# Editing a minibinder against a Naegleria Bet v I/Major latex protein domain

The target is a Bet v I/Major latex protein domain-containing protein from Naegleria.

Target sequence: MSQQQTSAVANGKVYKSAVIPAPLESVWSLVRSFNGLPSWSGGVIASEIENNQSDNTIGCIRRLTIEGSDIPFRETLLAFDERNHSYSYDIVTSSLPITGYYATVSLKPVTDENKTFAEWSTEFYTQPEHLENCVKIVEGIFSGGLESLKKKFAK

Starting binder: DEDELLVQAAMAAVFFILRALKGHDEKAYKRLFKRFKRYRRRRDKGDDDDESELYDLMEEVMEALKQ

Backbone model:
């Protein structure tokens, strides 16, 4: 039985992590704010929630003004888990030539040290000729954001 | 233009990393930011071969972040 290949797209995946030198609840109190990304991630100039929605409403869209990009990144809150310290989002529009973007920010305790293990992951699709560059770009954004978060809590 | 937007996304990634470098590796930050500003000025003048230089720069700022 033969099946026609239907995909002309490539699958990109990015995973980055860091240990943040602060207790879980301290880091979460900052990271849990969907609209608060400018307060800890360098490169994000501003954020506003569209249509006067609360930033903890599933389906709300954060409109991010990003250094280096003439167009905003607009991202929808898809999942929020206060108990397990995570949220997930997509991209409505951005300067990246990608589709199906789904990302998760997640925090877990490093119990022996009273520190926080932060993870930022995504999966997306793009044209094969863009895959390498899109992965590098997203890796740079995640790495820069996590390092800025880590340094915000450095003592 | 898709190519132009992708260049902007790459510039954004460079900014994310440069902001993480500032104050922690000031020597690398100053050197790499100067190169980035020079790249942007040449791009504003219409040089078409800038994309490879930008991706090279992105790799260098990432490497500096790992130090």
């Amino acid at each position: 039985m033969s099946q026609q290949q239907t995909s002309a797209v490539a699958n990109g995946k990015v995973y980055k992590s860091a240990v943040i030198p602060a207790p879980l609840e301290s880091v979460w109190s900052l990271v849990r704010s969907f609209n608060g990304l400018p307060s800890w991630s360098g490169g994000v100039i501003a954020s506003e929630i569209e249509n006067n929605q609360s930033d903890n409403t599933i389906g709300c869209i954060r409109r991010l003004t990003i250094e280096g990009s003439d167009i905003p990144f607009r991202e929808t809150l898809l999942a929020f888990d206060e108990r397990n310290h995570s949220y997930s989002y997509d991209i409505v529009t951005s300067s990246l030539p990608i589709t199906g973007y789904y990302a998760t920010v997640s925090l877990k305790p490093v119990t022996d040290e009273n520190k926080t293990f932060a993870e930022w992951s995504t999966e997306f699709y793009t044209q094969p000729e863009h895959l390498e560059n899109c992965v590098k770009i997203v890796e740079g954004i995640f790495s820069g954001g996590l390092e800025s978060l880590k340094k915000k809590f450095a003592k | 233009d898709e190519d132009e937007l992708l260049v902007q996304a790459a510039m954004a990634a460079v900014f994310f990393i440069l902001r993480a470098l500032k104050g922690h590796d000031e020597k690398a930050y100053k050197r790499l930011f100067k190169r980035f500003k020079r790249y942007r000025r040449r791009r504003d003048k219409g040089d078409d071969d800038d994309e490879s230089e930008l991706y090279d720069l992105m790799e260098e700022v990432m490497e500096a972040l790992k130090q």

All structures and changes in binding here are computed rather than measured.

## Step 1

Given L5V/A9M/Y55F, the variant is expected to bind far more weakly than the starting design. In the binder's first helix, Val5 trades the target's Ile71 and Ser95 for Leu96 and Pro97, while Met9 reaches Phe73. Nearby, binder Gln8 loses its hydrogen bond to the target's Asp70 side chain, suggesting that the reshaped surface seats poorly. Phe55, in the third helix, adds contact with target Lys136.

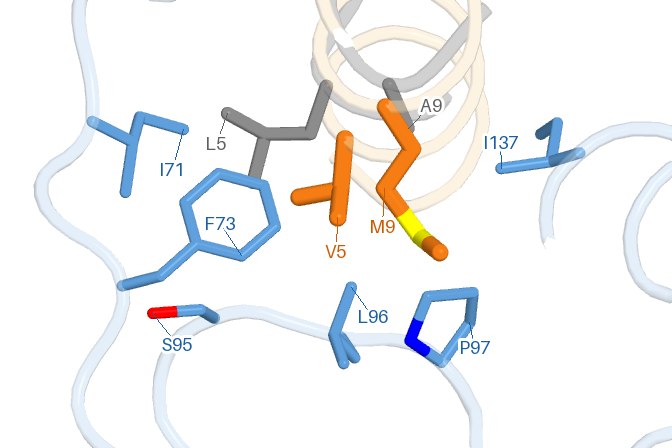
A9M and L5V near target Ile71, Phe73, Ser95 and Leu96, with old side chains gray, new ones orange and target residues blue. Here and below, any dashes link polar atoms that lie close in one sampled model; only those that persist from model to model count as bonds in the text.

## Step 2

The predicted effect of A10I/F16Q/H24Y on binding is strongly unfavorable. Binder Phe16 lies against the target's Gly43, Val44, Ile66 and Ile141. Gln16 keeps only Ile141 of these, and its new hydrogen bonds to target Ser41 and the Ile141 backbone probably cannot repay the lost nonpolar contact. Ile10 meets target Ile137 just as alanine does, and Tyr24 only grazes target Glu147.

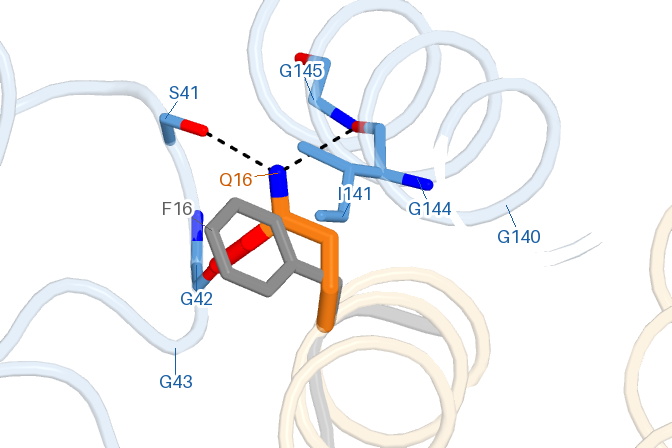
F16Q among target Ser41, Gly43, Ile141 and Gly144.

## Step 3

With L6M/A12G/R19N introduced, predicted affinity falls sharply. Met6 swaps the target's His130 for Cys134. Asn19 gives up the salt bridge to target Glu67, though it gains hydrogen bonds to Gly42 and Lys151. Gly12 changes little at the interface, but a glycine in mid-helix may destabilize the binder.

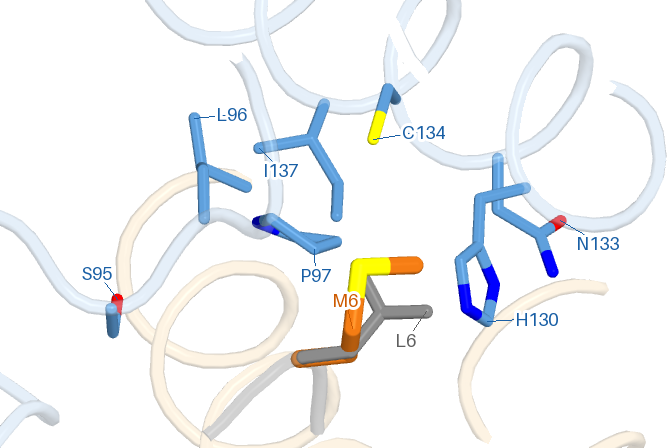
L6M beside target Pro97, His130, Cys134 and Ile137.

## Step 4

As for R19H/A20G/M58L, the binder ends up with better predicted binding, and this variant becomes the current lead. At the end of the first helix, His19 replaces the salt bridge to target Glu67 with a hydrogen bond, and its backbone bonds to target Lys151. Gly20 only skims the target helix around Gly144, so removing the methyl may let the backbone settle closer. Leu58 keeps methionine's contacts with target Lys136 and Ile137. The credit cannot be divided among the edits.

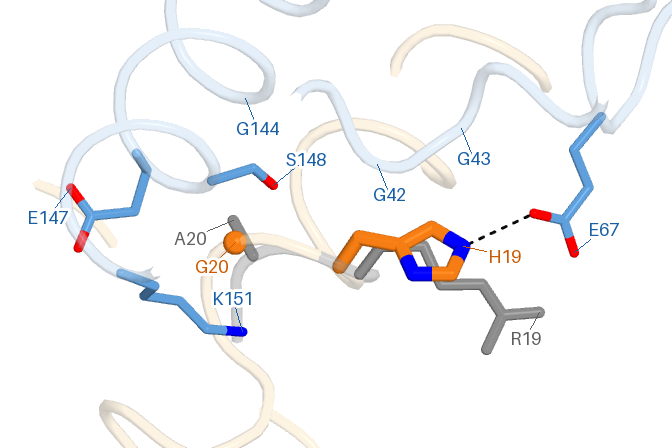
R19H and A20G near target Gly42, Glu67, Gly144 and Lys151.

## Step 5

Q8R/G20Y/M62A, compared with the current lead, is predicted to reduce affinity greatly. The variant cannot be placed reliably on the target, so only the old contacts offer clues. Arg8 replaces a glutamine that hydrogen-bonds to target Asp70, Tyr20 puts a ring where there is probably little room, and Ala62 removes most of a side chain resting on target Glu139, Gly140 and Ser143.

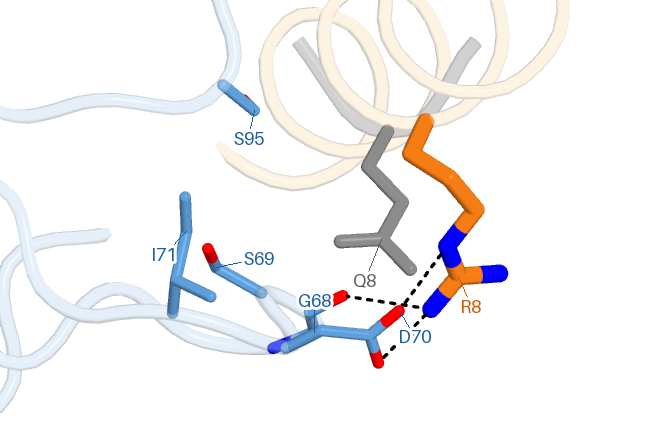
Q8R by target Gly68, Ser69, Asp70 and Ile71.

## Step 6

Given Q8H/A12M/L65N, the variant is expected to fall well short of the current lead. His8 makes no lasting contact, forfeiting glutamine's hydrogen bonds to the side chain and backbone of target Asp70. Asn65 keeps target Glu147 but loses Ser143. Met12 does reach the target's nonpolar Ile66, Phe73 and Ile141, but binder His19 loses its bond to target Lys151, so the added bulk may shift the helix.

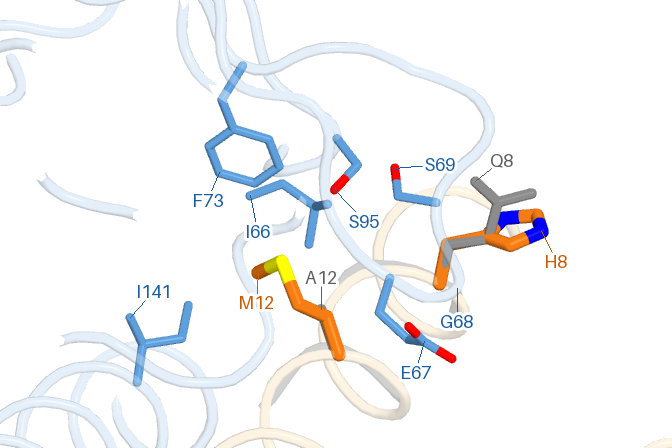
Q8H and A12M near target Ile66, Ser69, Phe73 and Ile141.

## Step 7

For A10F/F16I/Y55W, the computed effect on binding is unfavorable. Ile16 is still hydrophobic, but it loses the target's Val44 and Ile66 while gaining Gly144, presumably lacking the ring's reach. Phe10 extends to target Asn133, while Trp55 leaves Asn133 and Ile137 for Glu132 and Lys136. These larger rings may compete for the same stretch of target helix.

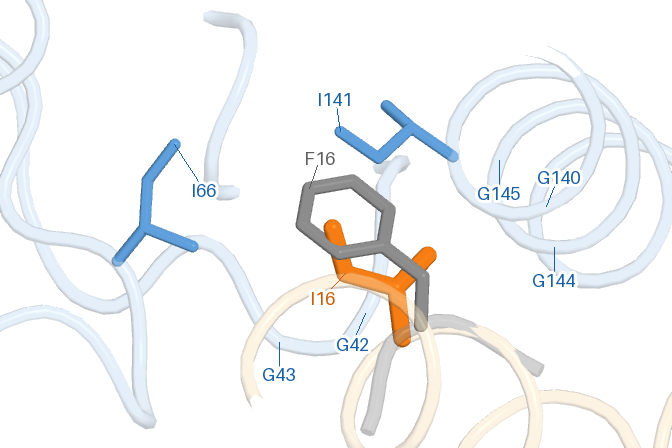
F16I among target Gly43, Ile66, Ile141 and Gly144.

## Step 8

With H24K/Y55F/L58I introduced, predicted affinity rises, and the variant takes over as the current lead. In the loop after the binder's first helix, Lys24 leaves histidine's contact with target Lys151 and forms a salt bridge with Glu147. The backbone of binder Gly20 now bonds to that target lysine. Phe55 adds target Lys136 to Asn133 and Ile137, while Ile58 touches the target more lightly than leucine does. The charge pair is a plausible contributor, though not tested alone. Y55F also appears in step 1, so a group's outcome need not reflect each member.

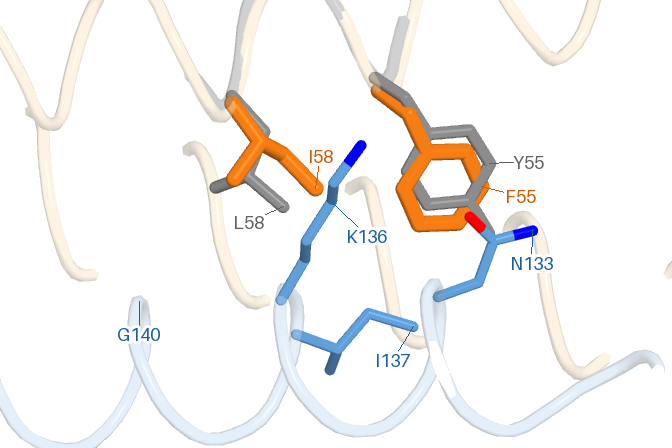
Y55F and L58I against target Asn133, Lys136 and Ile137.

## Step 9

As for F16I/I58L/M62I, the binder is predicted to end up binding worse. Ile16 keeps target Ile66 this time but again loses Val44. Ile62 trades target Ser143 for Gly140. Leu58 restores the previous lead's closer contact with target Lys136 and Ile137, which makes the other two edits likelier causes.

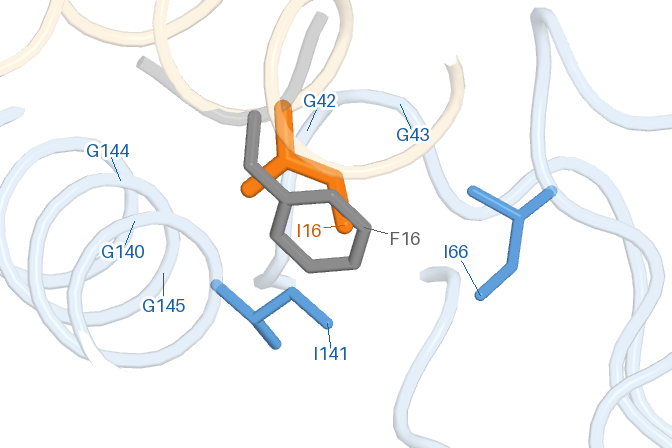
F16I near target Gly43, Ile66, Ile141 and Gly144.

## Step 10

E2I/D44K/M62I is predicted to reduce affinity relative to the current lead. Ile2 still touches the target's Pro97 and His130 but cannot make glutamate's hydrogen bond to the histidine. Ile62 again loses target Ser143, perhaps because a branched side chain fits less well than flexible methionine. Position 44, in the binder's second helix, stays clear of the target, so contacts say nothing about that charge reversal.

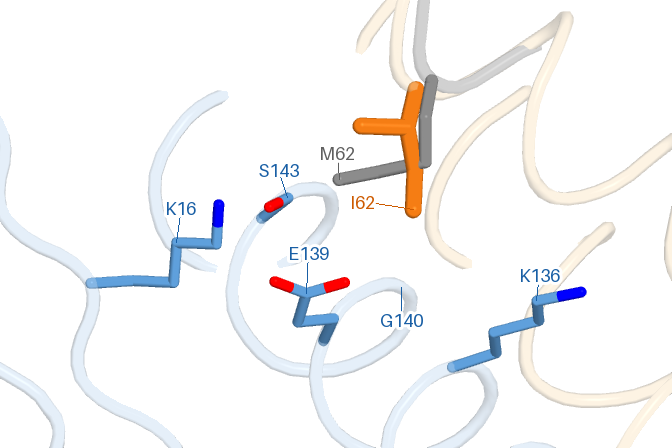
M62I beside target Glu139, Gly140 and Ser143.

## Step 11

Given Q8V/A9E/F55R, the variant is expected to bind far more weakly than the current lead. No dependable binding arrangement emerges. Judging from the lead, Val8 cannot make the side-chain hydrogen bonds to target Asp70, Glu9 would push a charge against target Leu96 and Ile137, and Arg55 would bring a positive charge close to target Lys136.

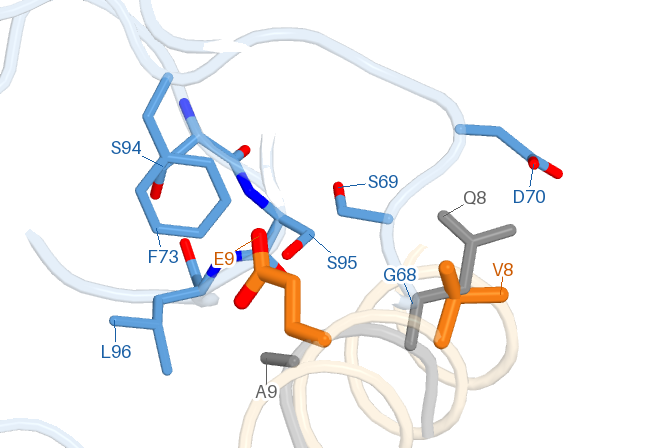
A9E and Q8V, laid onto the earlier design's pose, near target Asp70, Phe73, Ser95 and Leu96.

## Step 12

The modelled effect of L5S/H19D/M62N on binding is heavily unfavorable. Ser5 loses target Ile71, and Asn62 retains only a faint contact with target Ser143. Asp19 finds hydrogen bonds to the target's Gly42 and Ser148 but leaves Glu67, which would be expected to repel it. Binder Gly20 also loses its bond to target Lys151. As in step 2, new polar contacts do not seem to offset the losses.

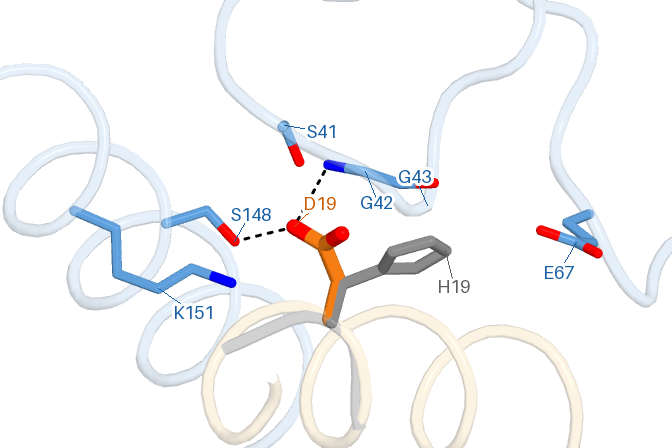
H19D among target Gly42, Glu67, Ser148 and Lys151.

## Step 13

With L5D/F15R/F16R introduced, computed affinity drops steeply. Asp5 loses target Ile71, and Arg16 keeps only Ile141 of the target residues around phenylalanine. Arg15 stays by target Glu67 and Gly68 without forming a salt bridge. Binder Gln8 also loses its hydrogen bonds to target Asp70, suggesting that charges on this nonpolar face unseat their neighbors too.

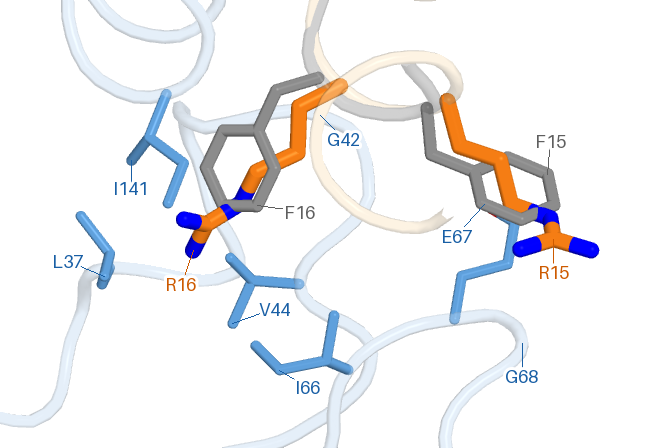
F16R and F15R near target Val44, Ile66, Glu67 and Ile141.

## Step 14

As for F15N/G20Q/F55N, the binder ends up with much poorer predicted binding. Asn15 loses target Gly68, and Asn55 hydrogen-bonds to target Asn133 but abandons Lys136 and Ile137. Gln20 adds contacts with the target's Gly144, Glu147 and Ser148, yet binder Phe16 slips off target Val44. A side chain at position 20 may be wedging the helices apart.

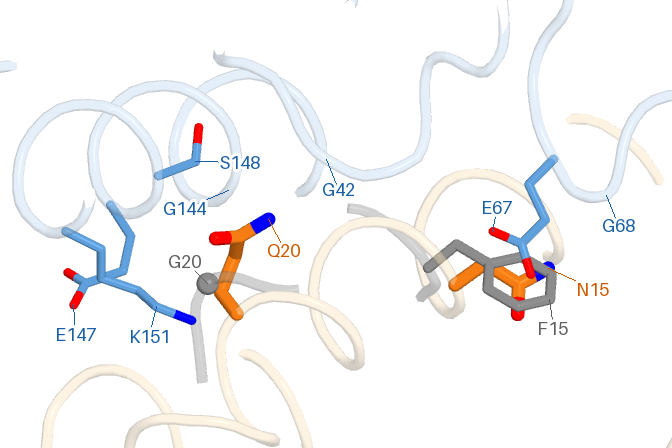
G20Q and F15N near target Glu67, Gly68, Gly144 and Glu147.

## Step 15

E2S/Q8S/A9L, set against the current lead, is predicted to weaken binding. Ser2 and Ser8 are polar but apparently too short, losing the hydrogen bonds to target His130 and Asp70, respectively. Leu9 reaches the target's Phe73 and Pro97 at the expense of Ser95, and binder Leu6 loses Pro97, as though the larger neighbor displaces it.

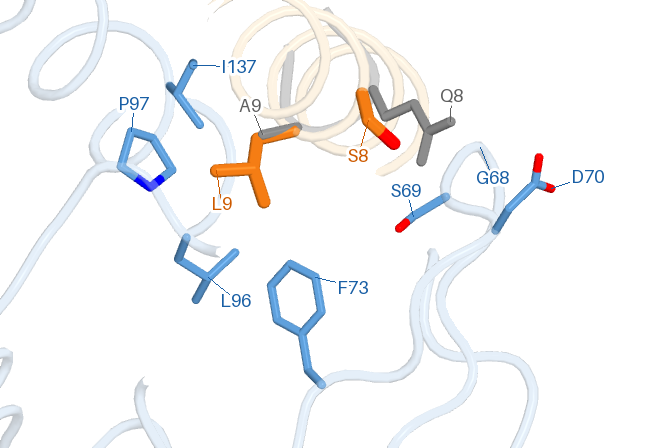
A9L and Q8S near target Asp70, Phe73, Leu96 and Pro97.

## Step 16

Given L5A/A9S/F15L, the variant is expected to fall short of the current lead. Ala5 loses target Ile71, like every replacement for Leu5, and Leu15 loses target Gly68. Ser9 preserves alanine's contacts and adds hydrogen bonds to target Ser95, though a hydroxyl beside the target's Leu96 and Ile137 may carry a cost. Trimming the two larger hydrophobic side chains is a plausible explanation.

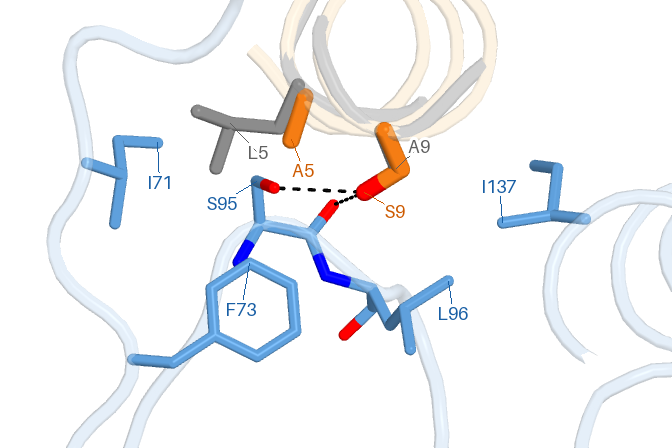
A9S and L5A beside target Ile71, Ser95, Leu96 and Ile137.

## Step 17

For G20L/I58R/L65I, the predicted effect on binding is severely unfavorable. The complex is too uncertain for new contacts to be read. Leu20 would crowd the close approach to target Gly144, in keeping with the tyrosine and glutamine variants. Arg58 would put a charge near target Lys136 and Ile137, and Ile65 reshapes a side chain that rests on target Ser143 and Glu147.

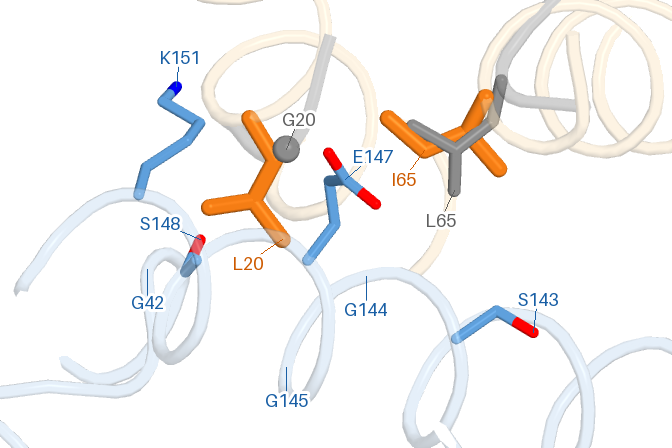
G20L and L65I, laid onto the earlier design's pose, near target Ser143, Gly144, Glu147 and Lys151.

## Step 18

With A9V/A10V/E59D introduced, predicted affinity falls a long way. Val9 gains target Phe73 but loses Ile137, which Val10 still touches. Asp59 preserves the salt bridge to target Lys136. Binder Glu2 and Leu6 both lose target Pro97, and Glu2 its bond to target His130. Adjacent valines, bulkier than alanine and less suited to a helix, may lift the start of the binder away.

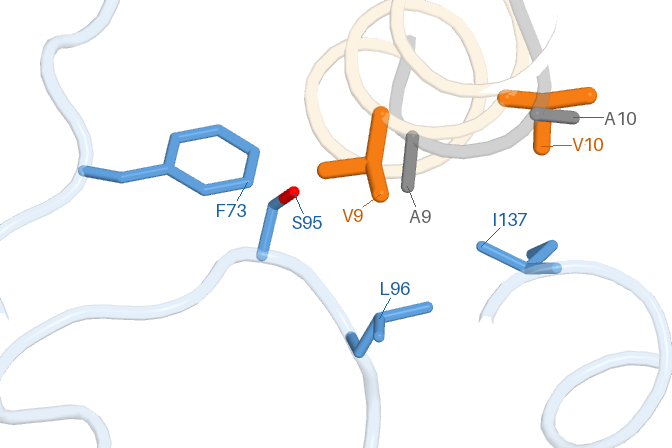
A9V and A10V against target Phe73, Ser95, Leu96 and Ile137.

## What this target wants from a binder

The best design overall comes from step 8. It carries R19H/A20G/H24K/Y55F/M58I relative to the start and is predicted to bind better, with a confidently modelled interface.

Final binder: DEDELLVQAAMAAVFFILHGLKGKDEKAYKRLFKRFKRYRRRRDKGDDDDESELFDLIEEVMEALKQ

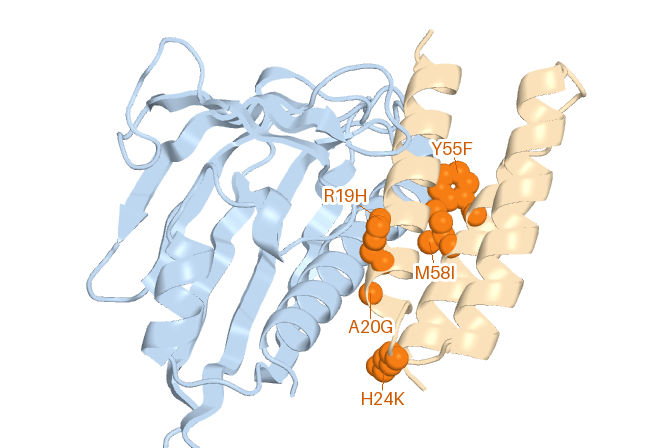
The whole final complex, with the target pale blue, the binder pale orange and side chains that differ from the start as orange spheres.

Every step changes several residues, so preferences at single positions are inferences. Along the binder's first helix, the predictions favor substantial hydrophobic side chains: Leu5 on target Ile71, Leu6 on Pro97 and Ile137, Phe15 over Glu67 and Gly68, and Phe16 against Val44, Ile66 and Ile141. Between them, they favor alanine at binder positions 9 and 10 and glycine at 20, where the target lies close.

The favored polar residues have both the reach and the chemistry for a specific target partner: Glu2 for His130, Gln8 for Asp70, His19 for Glu67, Lys24 for Glu147 and Glu59 for Lys136. Backbone groups at binder positions 19, 20 and 22 bond to target Lys151. On the binder's third helix, the predictions favor a nonpolar face along the target helix from Asn133 to Glu147, made of Phe55, isoleucine or leucine at 58, Met62 and Leu65.

The predictions disfavor bulk at binder positions 9 and 20, charged or small polar residues on the hydrophobic face, and trading an established nonpolar contact for extra hydrogen bonds.